# An antibody Fv against a Schaedlerella helix-turn-helix protein

The starting design was an antibody Fv that had no reliable placement on its target, a helix-turn-helix domain-containing protein from Schaedlerella (the sequence may be just one domain). All structures and outcomes here come from prediction rather than experiment, so real binding could differ.

Target: MQALIRKAEMDYCRSVRTLSRTNSRNTLVKRCKNMVYQQLHSRITSKDLAEQLEVSQSYLSRLFVREEGMKLTNYIAHVKIEAAKKKLLYTRDSYEEIAYALGFSTQSHFGQVFKKYAGMTPGQYQKLYRN

Starting design: VH: QVQLQQSGADLVRPGASVKLSCTASGFTITNRDIHWVKQRPEQGLEWIGRIYPNDDDIKYAPKFQDKATLTADTSSNTAYLQLSSLTSEDTAVYYCGRGYIINSWGQGTTLTVSS VL: DIVMTQSQKLMSTSVGDRVSITCKASQIIEEELAWYQQKPGQSPKPLIYLASNRYTGVPDRFTGSGSGTDFTLTINNVQSDDLADYFCLQFPDDVQTFGAGTKLELK

Modelled complex:
């Protein structure tokens, strides 16, 4: 149990550094990444972020790929699913509570996105890593 | 309606400091770039710098690094430009601007530095 | 720093003409350029962003073009109301710089 918890904490720390909001050189992309973290509890779209940054959606999307090597929409999902993994391991929240805390409209949609980005369902993930 | 209202004209002596203000209405400055631009009489525009108040992210043009200080007070929705050690070269109109790409301008503040 | 060169400081024209104002960057800036109009005693007015996109309310006789280092603001069918100073601005991530400006006046 204790060794598995330490492993999960190490994996989480590695994931946070990889997705760190402070590793971008571009100022607009850095702000965009900070906004994703600050608004993690709500439904976030690339359109909403572009509006808040006062640039066109196409400009922000192109710039984000140029600077980060991944699409902004994929980045948003990755950040949310990494947060979901933490909640599954370290809290007693239900899957529905986790979904709403991360700005998903339904538990079903949360489960689909989680499986897409984690490679397994929330339940499978929890069973493998929580014990 | 988006508006940037700047402080009134100022006459100051060489060697003094001055603090110019830019108050926003129709939006909050917290998550917006606020730029400052200098225009000497019958001259072009010079970019001084910009501030992003949310995380106090400030950039200066090298020419203004030791001349200008940008600050913001989000509670009053106001950005400030402080100019130090004033000389006649600082006589100009100073504009504030809003947006990552400047898309809205204040009316300008005329600063005159004279003995 | 990126230097923005507007080689034409003064251009004389007539109402109805087509005028092209140029701006050259000292290094590649892709499309990260804006154009501003300034009339005497007034604040600059935004015209074009991202090299070719007009702001709302800007007449379609104003056209921005170019990419990389060479940029052009074209005014078709010049009106007396278009007589002003025109400035380009580069806005890549770091220090921003204006061109020196181009004054457009009647012959």
């Amino acid at each position: 149990m204790q060794a598995l918890i330490r492993k999960a904490e190490m994996d989480y720390c590695r994931s946070v550094r990889t997705l760190s909001r402070t590793n971008s050189r571009n100022t607009l992309v850095k702000r965009c990444k900070n906004m994703v973290y600050q608004q993690l509890h709500s439904r976030i779209t690339s359109k909403d972020l572009a509006e808040q940054l006062e640039v066109s959606q196409s400009y922000l999307s192109r710039l984000f790929v140029r600077e980060e090597g991944m699409k902004l929409t994929n980045y948003i999902a990755h950040v949310k699913i990494e947060a979901a993994k933490k909640k599954l391991l370290y809290t007693r929240d239900s899957y529905e509570e986790i979904a709403y805390a991360l700005g998903f409209s339904t538990q079903s949609h949360f489960g689909q996105v989680f499986k897409k980005y984690a490679g397994m369902t929330p339940g499978q993930y929890q069973k493998l890593y929580r014990n | 309606q988006v508006q940037l209202q700047q402080s009134g004209a100022d006459l100051v002596r060489p060697g003094a400091s001055v603090k110019l203000s830019c108050t926003a209405s129709g939006f909050t400055i917290t998550n917006r770039d606020i730029h400052w631009v200098k225009q000497r009489p019958e001259q072009g525009l010079e970019w001084i710098g910009r501030i992003y108040p949310n995380d106090d992210d400030i950039k200066y043009a090298p020419k203004f690094q030791d001349k200008a200080t940008l600050t913001a007070d989000t509670s009053s929705n106001t950005a400030y430009l402080q100019l130090s050690s004033l000389t006649s070269e600082d006589t100009a109109v100073y504009y504030c601007g809003r947006g990552y790409i400047i898309n809205s301008w204040g009316q300008g503040t005329t600063l005159t530095v004279s003995s | 720093d990126i230097v923005m060169t507007q080689s034409q400081k003064l251009m004389s024209t007539s109402v109805g003409d087509r005028v092209s104002i140029t701006c050259k960057a000292s290094q590649i800036i892709e499309e990260e350029l804006a154009w501003y109009q300034q009339k005497p005693g007034q604040s600059p007015k935004p015209l074009i962003y991202l090299a070719s996109n007009r702001y709302t309310g800007v007449p379609d006789r104003f056209t921005g073009s170019g990419s990389g280092t060479d940029f052009t603001l074209t005014i078709n069918n010049v009106q007396s109301d278009d007589l002003a100073d025109y400035f380009c601005l580069q806005f890549p991530d770091d220090v921003q710089t204006f061109g020196a400006g181009t004054k457009l006046e009647l012959k």

H: and L: mark the binder's heavy and light chains, and residues without a prefix are the target's. Numbering is sequential along each chain and follows no antibody scheme. Each variant was made from, and compared with, the best design at the time, called the template.

## The CDR loops of both chains

The first variant, H:D55->F in CDR-H2, made the modelled interface deteriorate. It swapped a small acid for a bulky ring, but neither version had a dependable pose, so contacts could not explain the result.

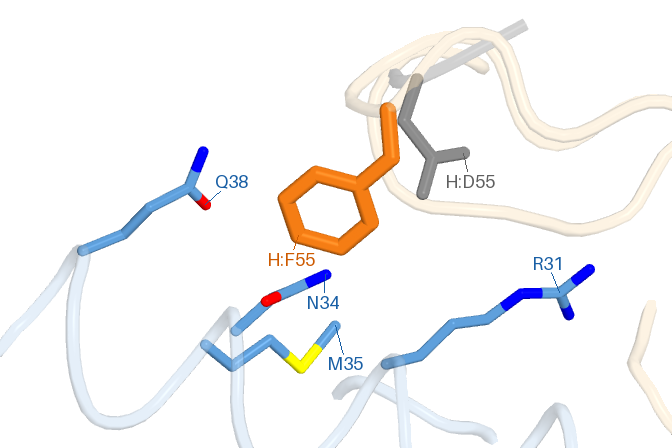
H:D55->F near target R31, N34, M35 and Q38, with the old side chain gray, the new one orange and target residues blue. Throughout, dashed lines are the polar contacts of just the one model drawn; a bond that most other predictions lack is treated as absent in the text.

With H:R32->N, H:Y100->L and L:E32->T together, the modelled interface also deteriorated. CDR-H1 and CDR-L1 each lost a charge and CDR-H3 lost a ring. The placement remained uncertain, and no single mutation could be blamed.

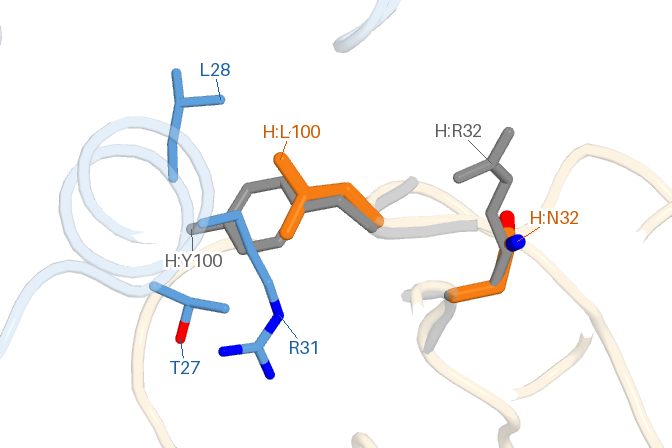
H:Y100->L and H:R32->N with target T27, L28 and R31, the old binder laid onto the new pose.

L:D93->T in CDR-L3 left the modelled interface about the same. Removing this charge did not settle the pose, and the mutation was not kept.

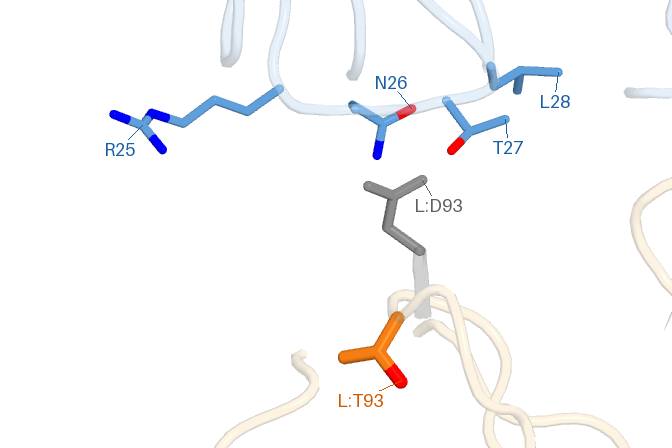
L:D93->T with target R25, N26, T27 and L28.

After H:I102->P in CDR-H3, the modelled interface deteriorated. Proline restricts the backbone and may have distorted the loop, though there were no trustworthy contacts to check this against. The starting design remained the template.

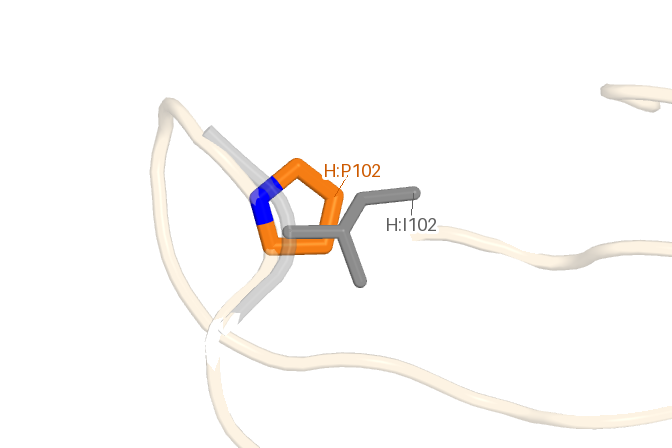
H:I102->P, with no target residue close enough to draw.

## CDR-H3 and the target surface around E54

H:N103->F improved the modelled interface and became the template. Where the asparagine version had no settled position, the phenylalanine lay against E54 in a target loop. A ring can cover the nonpolar stem of a glutamate while leaving its charge free, which may have helped seat the Fv.

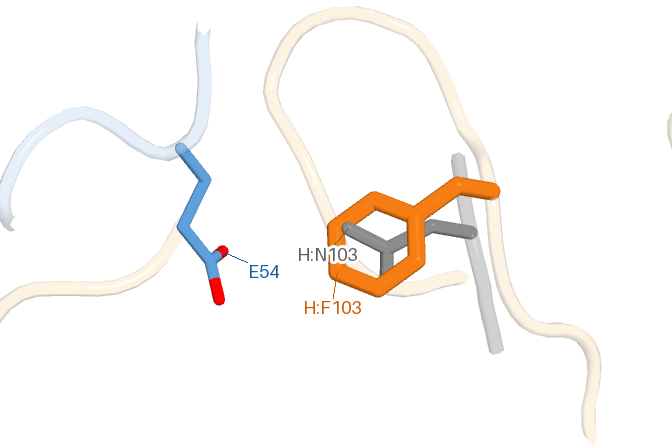
H:N103->F beside target E54.

The modelled interface improved again with H:Y100->F, which was carried forward. The tyrosine had rested on T27 and L28, while the phenylalanine sat against S24, L28 and V55. Without a hydroxyl to satisfy, the ring probably suited the nonpolar patch of L28 and V55 better.

The light chain engaged further too. L:E32 gained a salt bridge with R25, and the backbones of L:F91 and L:P92 formed hydrogen bonds to S24, although H:R50 lost its hydrogen bond to T27.

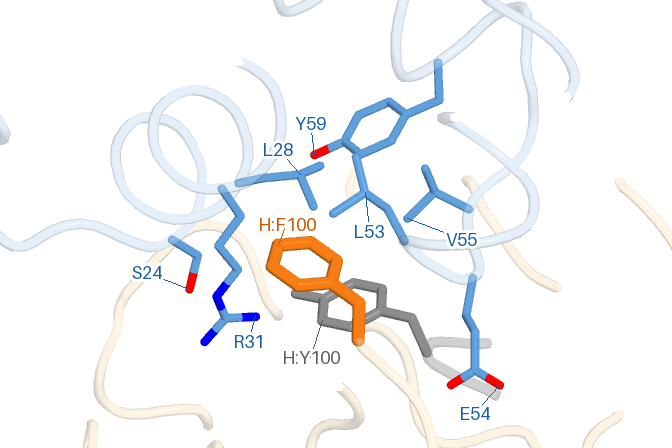
H:Y100->F among target S24, L28, R31, V55 and Y59.

## CDR-H2 and the aromatic residues

H:D55->F was tried again on this template, and the modelled interface deteriorated. The aspartate had no consistent partner, whereas the ring leaned on N34, and H:R32 gained a hydrogen bond to the Q52 backbone. These gains did not explain the decline. Perhaps a nonpolar ring was a poor trade for an acid beside this polar, basic helix.

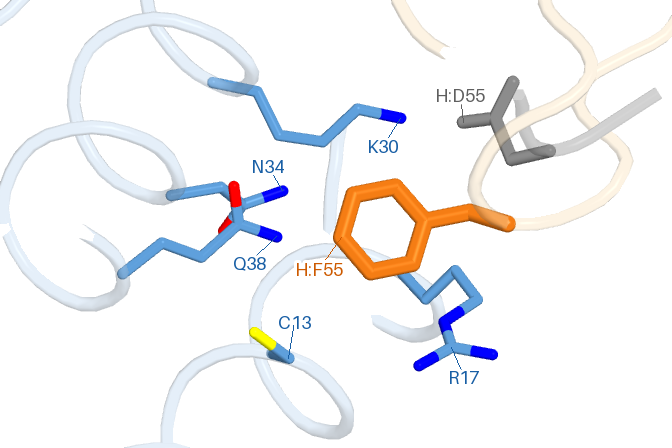
H:D55->F near target R17, K30, N34 and Q38.

Combining H:Y52->D, H:F100->H and L:E32->P made the modelled interface deteriorate sharply. In the template, H:Y52 lay against R31 and H:F100 covered S24, L28 and V55. L:E32 formed salt bridges with R25 and R66, and both touched and hydrogen-bonded to Y59. With all three replaced, the Fv could no longer be placed reliably, and the damage could not be divided among them.

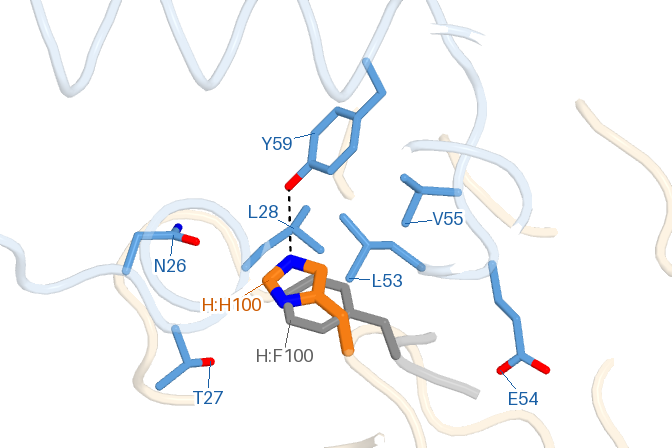
H:F100->H with target T27, L28, V55 and Y59.

The modelled interface deteriorated with L:F91->N in CDR-L3. The phenylalanine had touched Y59 and made a backbone hydrogen bond to S24, while the asparagine held no lasting contact. H:R32 reached the Q52 backbone, but H:F100 and L:P92 let go of S24, and L:E32 lost R25. Such scattered losses suggested that the ring helped position its neighbors.

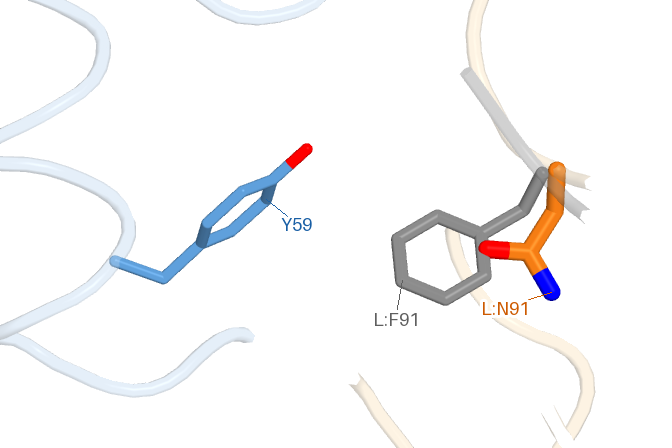
L:F91->N near target Y59.

H:D55->Y likewise caused the modelled interface to deteriorate. Unlike the aspartate, the tyrosine lay against N34 and hydrogen-bonded to N34 and Q38, but L:E32 lost its salt bridge with R66. Both aromatics at this position had thus added local contacts without helping overall, possibly because the acid's charge or small size mattered more.

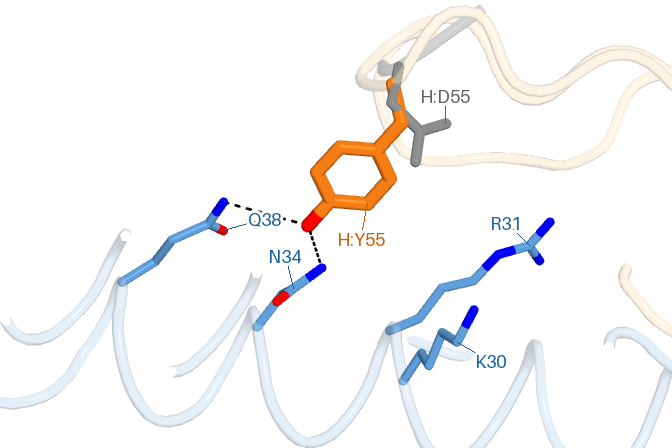
H:D55->Y with target K30, R31, N34 and Q38.

## CDR-L3 and its surroundings near S24 and R25

L:P92->L improved the modelled interface and gave the next template. Leucine kept proline's backbone-to-backbone hydrogen bond with S24, added further backbone bonding to that serine, and laid its side chain along R25. Unlike proline, leucine has a backbone NH and more freedom to turn, which plausibly let the loop fit more closely.

Nearby, L:E30 gained a salt bridge with R25, L:E31 met Y59 and L:D94 hydrogen-bonded to T27. L:E32 gave up its salt bridge with R66.

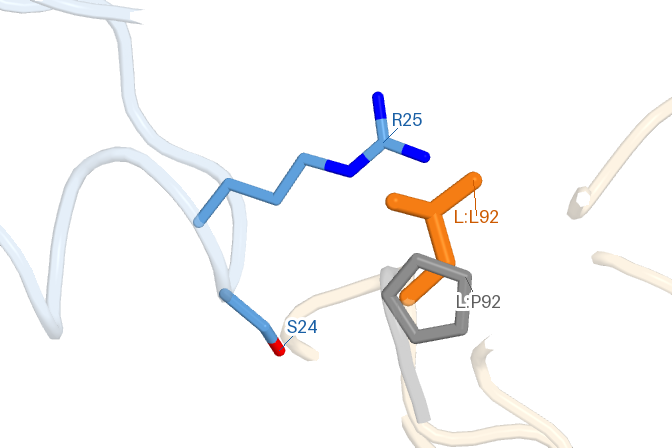
L:P92->L beside target S24 and R25.

With H:N54->Q, L:S52->T and L:Q96->R, the modelled interface improved, and all three were carried forward. H:Q54 only grazed Q38, as the asparagine had. L:52 in CDR-L2 had no regular partner either way, and L:R96 brushed S24 where the glutamine had made no stable contact. L:D94 shifted from N23 onto S24 and T27. These small changes did not clearly account for the gain, and none of the mutations was tested alone.

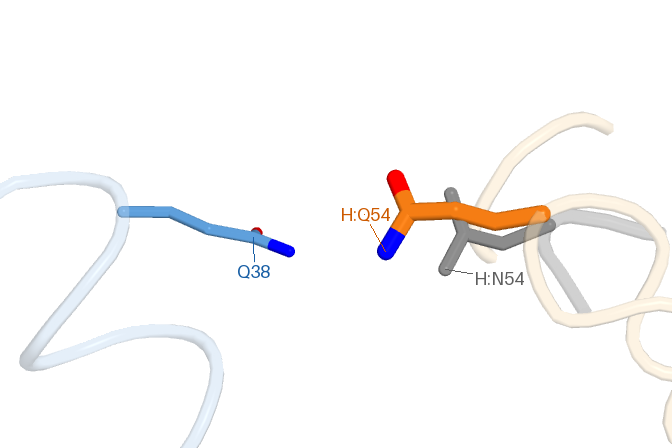
H:N54->Q near target Q38.

## The contacts with R31, Y59 and E54

The modelled interface deteriorated greatly under H:D33->Y, L:F91->H and L:L92->F. In CDR-H1, the aspartate's salt bridge with R31 gave way to a tyrosine that lay against the arginine and hydrogen-bonded to it, while H:D55 picked up a salt bridge there. Both light-chain positions kept their contacts.

Elsewhere, the salt bridge from L:E32 to R25 was reduced to simple contact, L:E31 left Y59 as H:F100 reached it, and L:D94 lost its hydrogen bond to T27. Poorer charge pairing may have contributed, but the individual effects could not be separated.

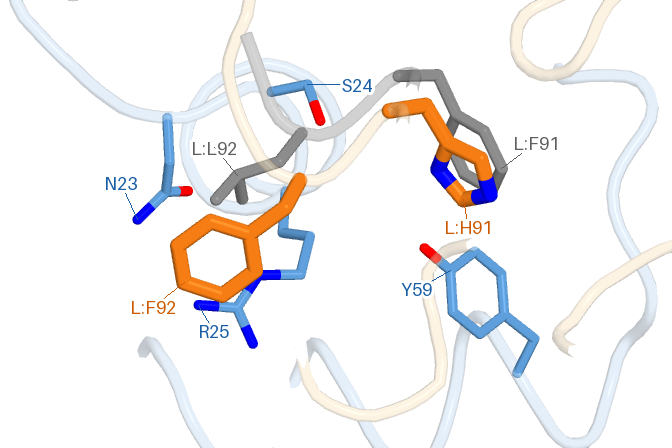
L:L92->F and L:F91->H with target N23, S24, R25 and Y59.

H:D33->E, H:D57->N and H:F100->L also made the modelled interface deteriorate severely. The longer H:E33 kept the salt bridge with R31 and lay against it, but neutral H:N57 traded its salt bridge there for a glancing touch. H:L100 reached only L28, abandoning S24 and V55. L:E31 lost Y59, and L:D94 slid to N23, losing its contact with S24 and its hydrogen bond to T27. The missing charge and the missing ring were both plausible causes.

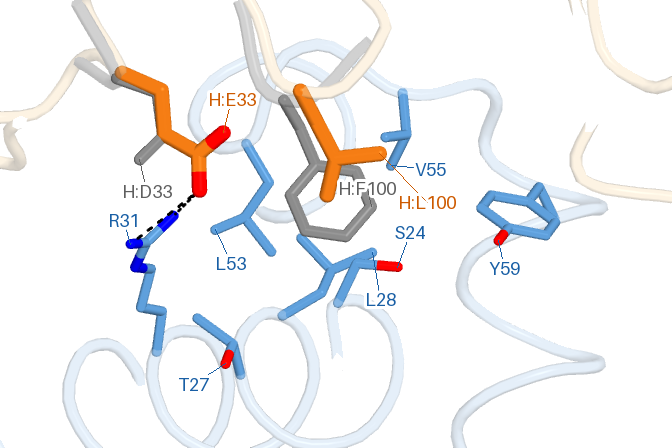
H:F100->L and H:D33->E with target S24, L28, R31 and V55.

For H:G99->R in CDR-H3, the modelled interface deteriorated. Glycine had only skimmed E54, while arginine lay against it and formed a salt bridge. H:R32 also gained a hydrogen bond to the Q52 backbone. However, H:F103 lost E54 and L:D94 no longer rested on T27. The arginine seems to have crowded a site that was already well served.

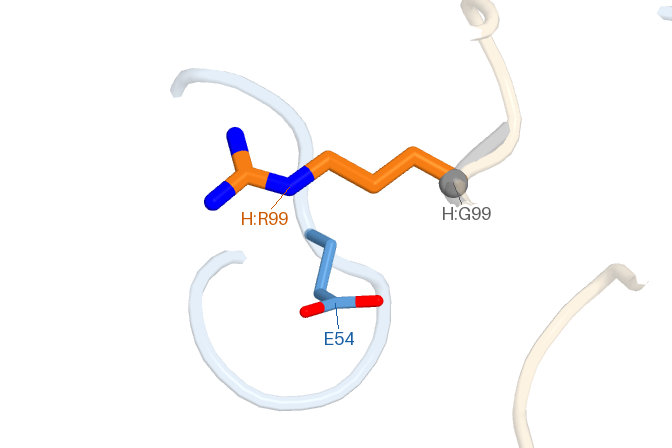
H:G99->R beside target E54.

L:F91->L brought a large deterioration of the modelled interface. The backbone hydrogen bond to S24 survived, L:E32 gained contact with R25, and L:E31 lost Y59. That was little change for so large an effect. Since asparagine, leucine and histidine (the last alongside other mutations) all fared worse here, phenylalanine's size and shape probably supported the surrounding loops.

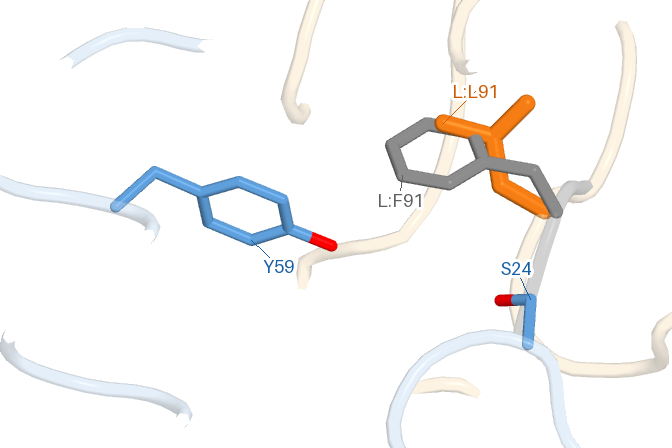
L:F91->L with target S24 and Y59.

With H:R32->Y in CDR-H1, the modelled interface deteriorated. Arginine had lain against E54 and formed a salt bridge with it, whereas tyrosine made only faint contact with M35 and Q52. H:D33 gained contact with R31, H:Y52 hydrogen-bonded to N34 and H:F100 reached T27, but H:F100 lost V55 and L:D94 lifted off S24 and T27. Losing the charge pair probably let the Fv shift.

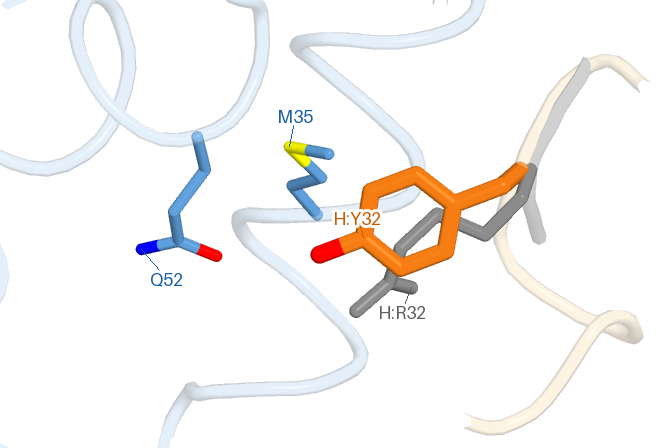
H:R32->Y with target M35 and Q52, the old binder laid onto the new pose.

## The whole interface

The best design carried H:N54->Q, H:Y100->F, H:N103->F, L:S52->T, L:P92->L and L:Q96->R. Its modelled interface was far better than the starting one and was predicted with confidence.

Final design: VH: QVQLQQSGADLVRPGASVKLSCTASGFTITNRDIHWVKQRPEQGLEWIGRIYPQDDDIKYAPKFQDKATLTADTSSNTAYLQLSSLTSEDTAVYYCGRGFIIFSWGQGTTLTVSS VL: DIVMTQSQKLMSTSVGDRVSITCKASQIIEEELAWYQQKPGQSPKPLIYLATNRYTGVPDRFTGSGSGTDFTLTINNVQSDDLADYFCLQFLDDVRTFGAGTKLELK

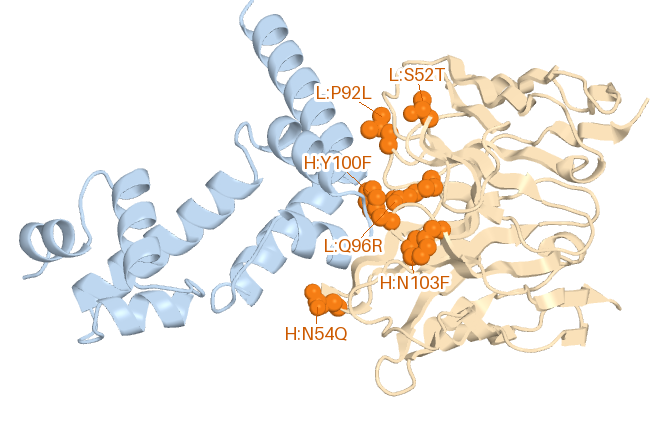
The final complex, with the target pale blue, the binder pale orange and the side chains that differ from the start as orange spheres.

The predictions favor acids facing the target's helical arginines: H:D33 and H:D57 for R31, L:E30 for R25 and R66, L:E31 for R62, and L:E32 for R25. H:Y52 also lay against R31, while H:R50 placed a like charge nearby and was never varied. The target's acidic E54 called for the opposite charge, supplied by H:R32 and H:R98, with the H:F103 ring alongside.

Between these charged sites, the predictions favor phenylalanine at H:100 over S24, L28 and V55, with L:E31, L:E32 and L:L50 around Y59. CDR-L3 held the stretch from T22 to T27 largely through backbone hydrogen bonds from L:F91, L:L92 and L:D94. It did best with phenylalanine at L:91 and with leucine in place of proline at L:92.

The predictions argue against aromatics at H:55 or H:32, arginine at H:99, proline at H:102 and replacing L:F91. Several of these mutations made attractive new contacts, yet the modelled interface still deteriorated, often as established contacts elsewhere came undone.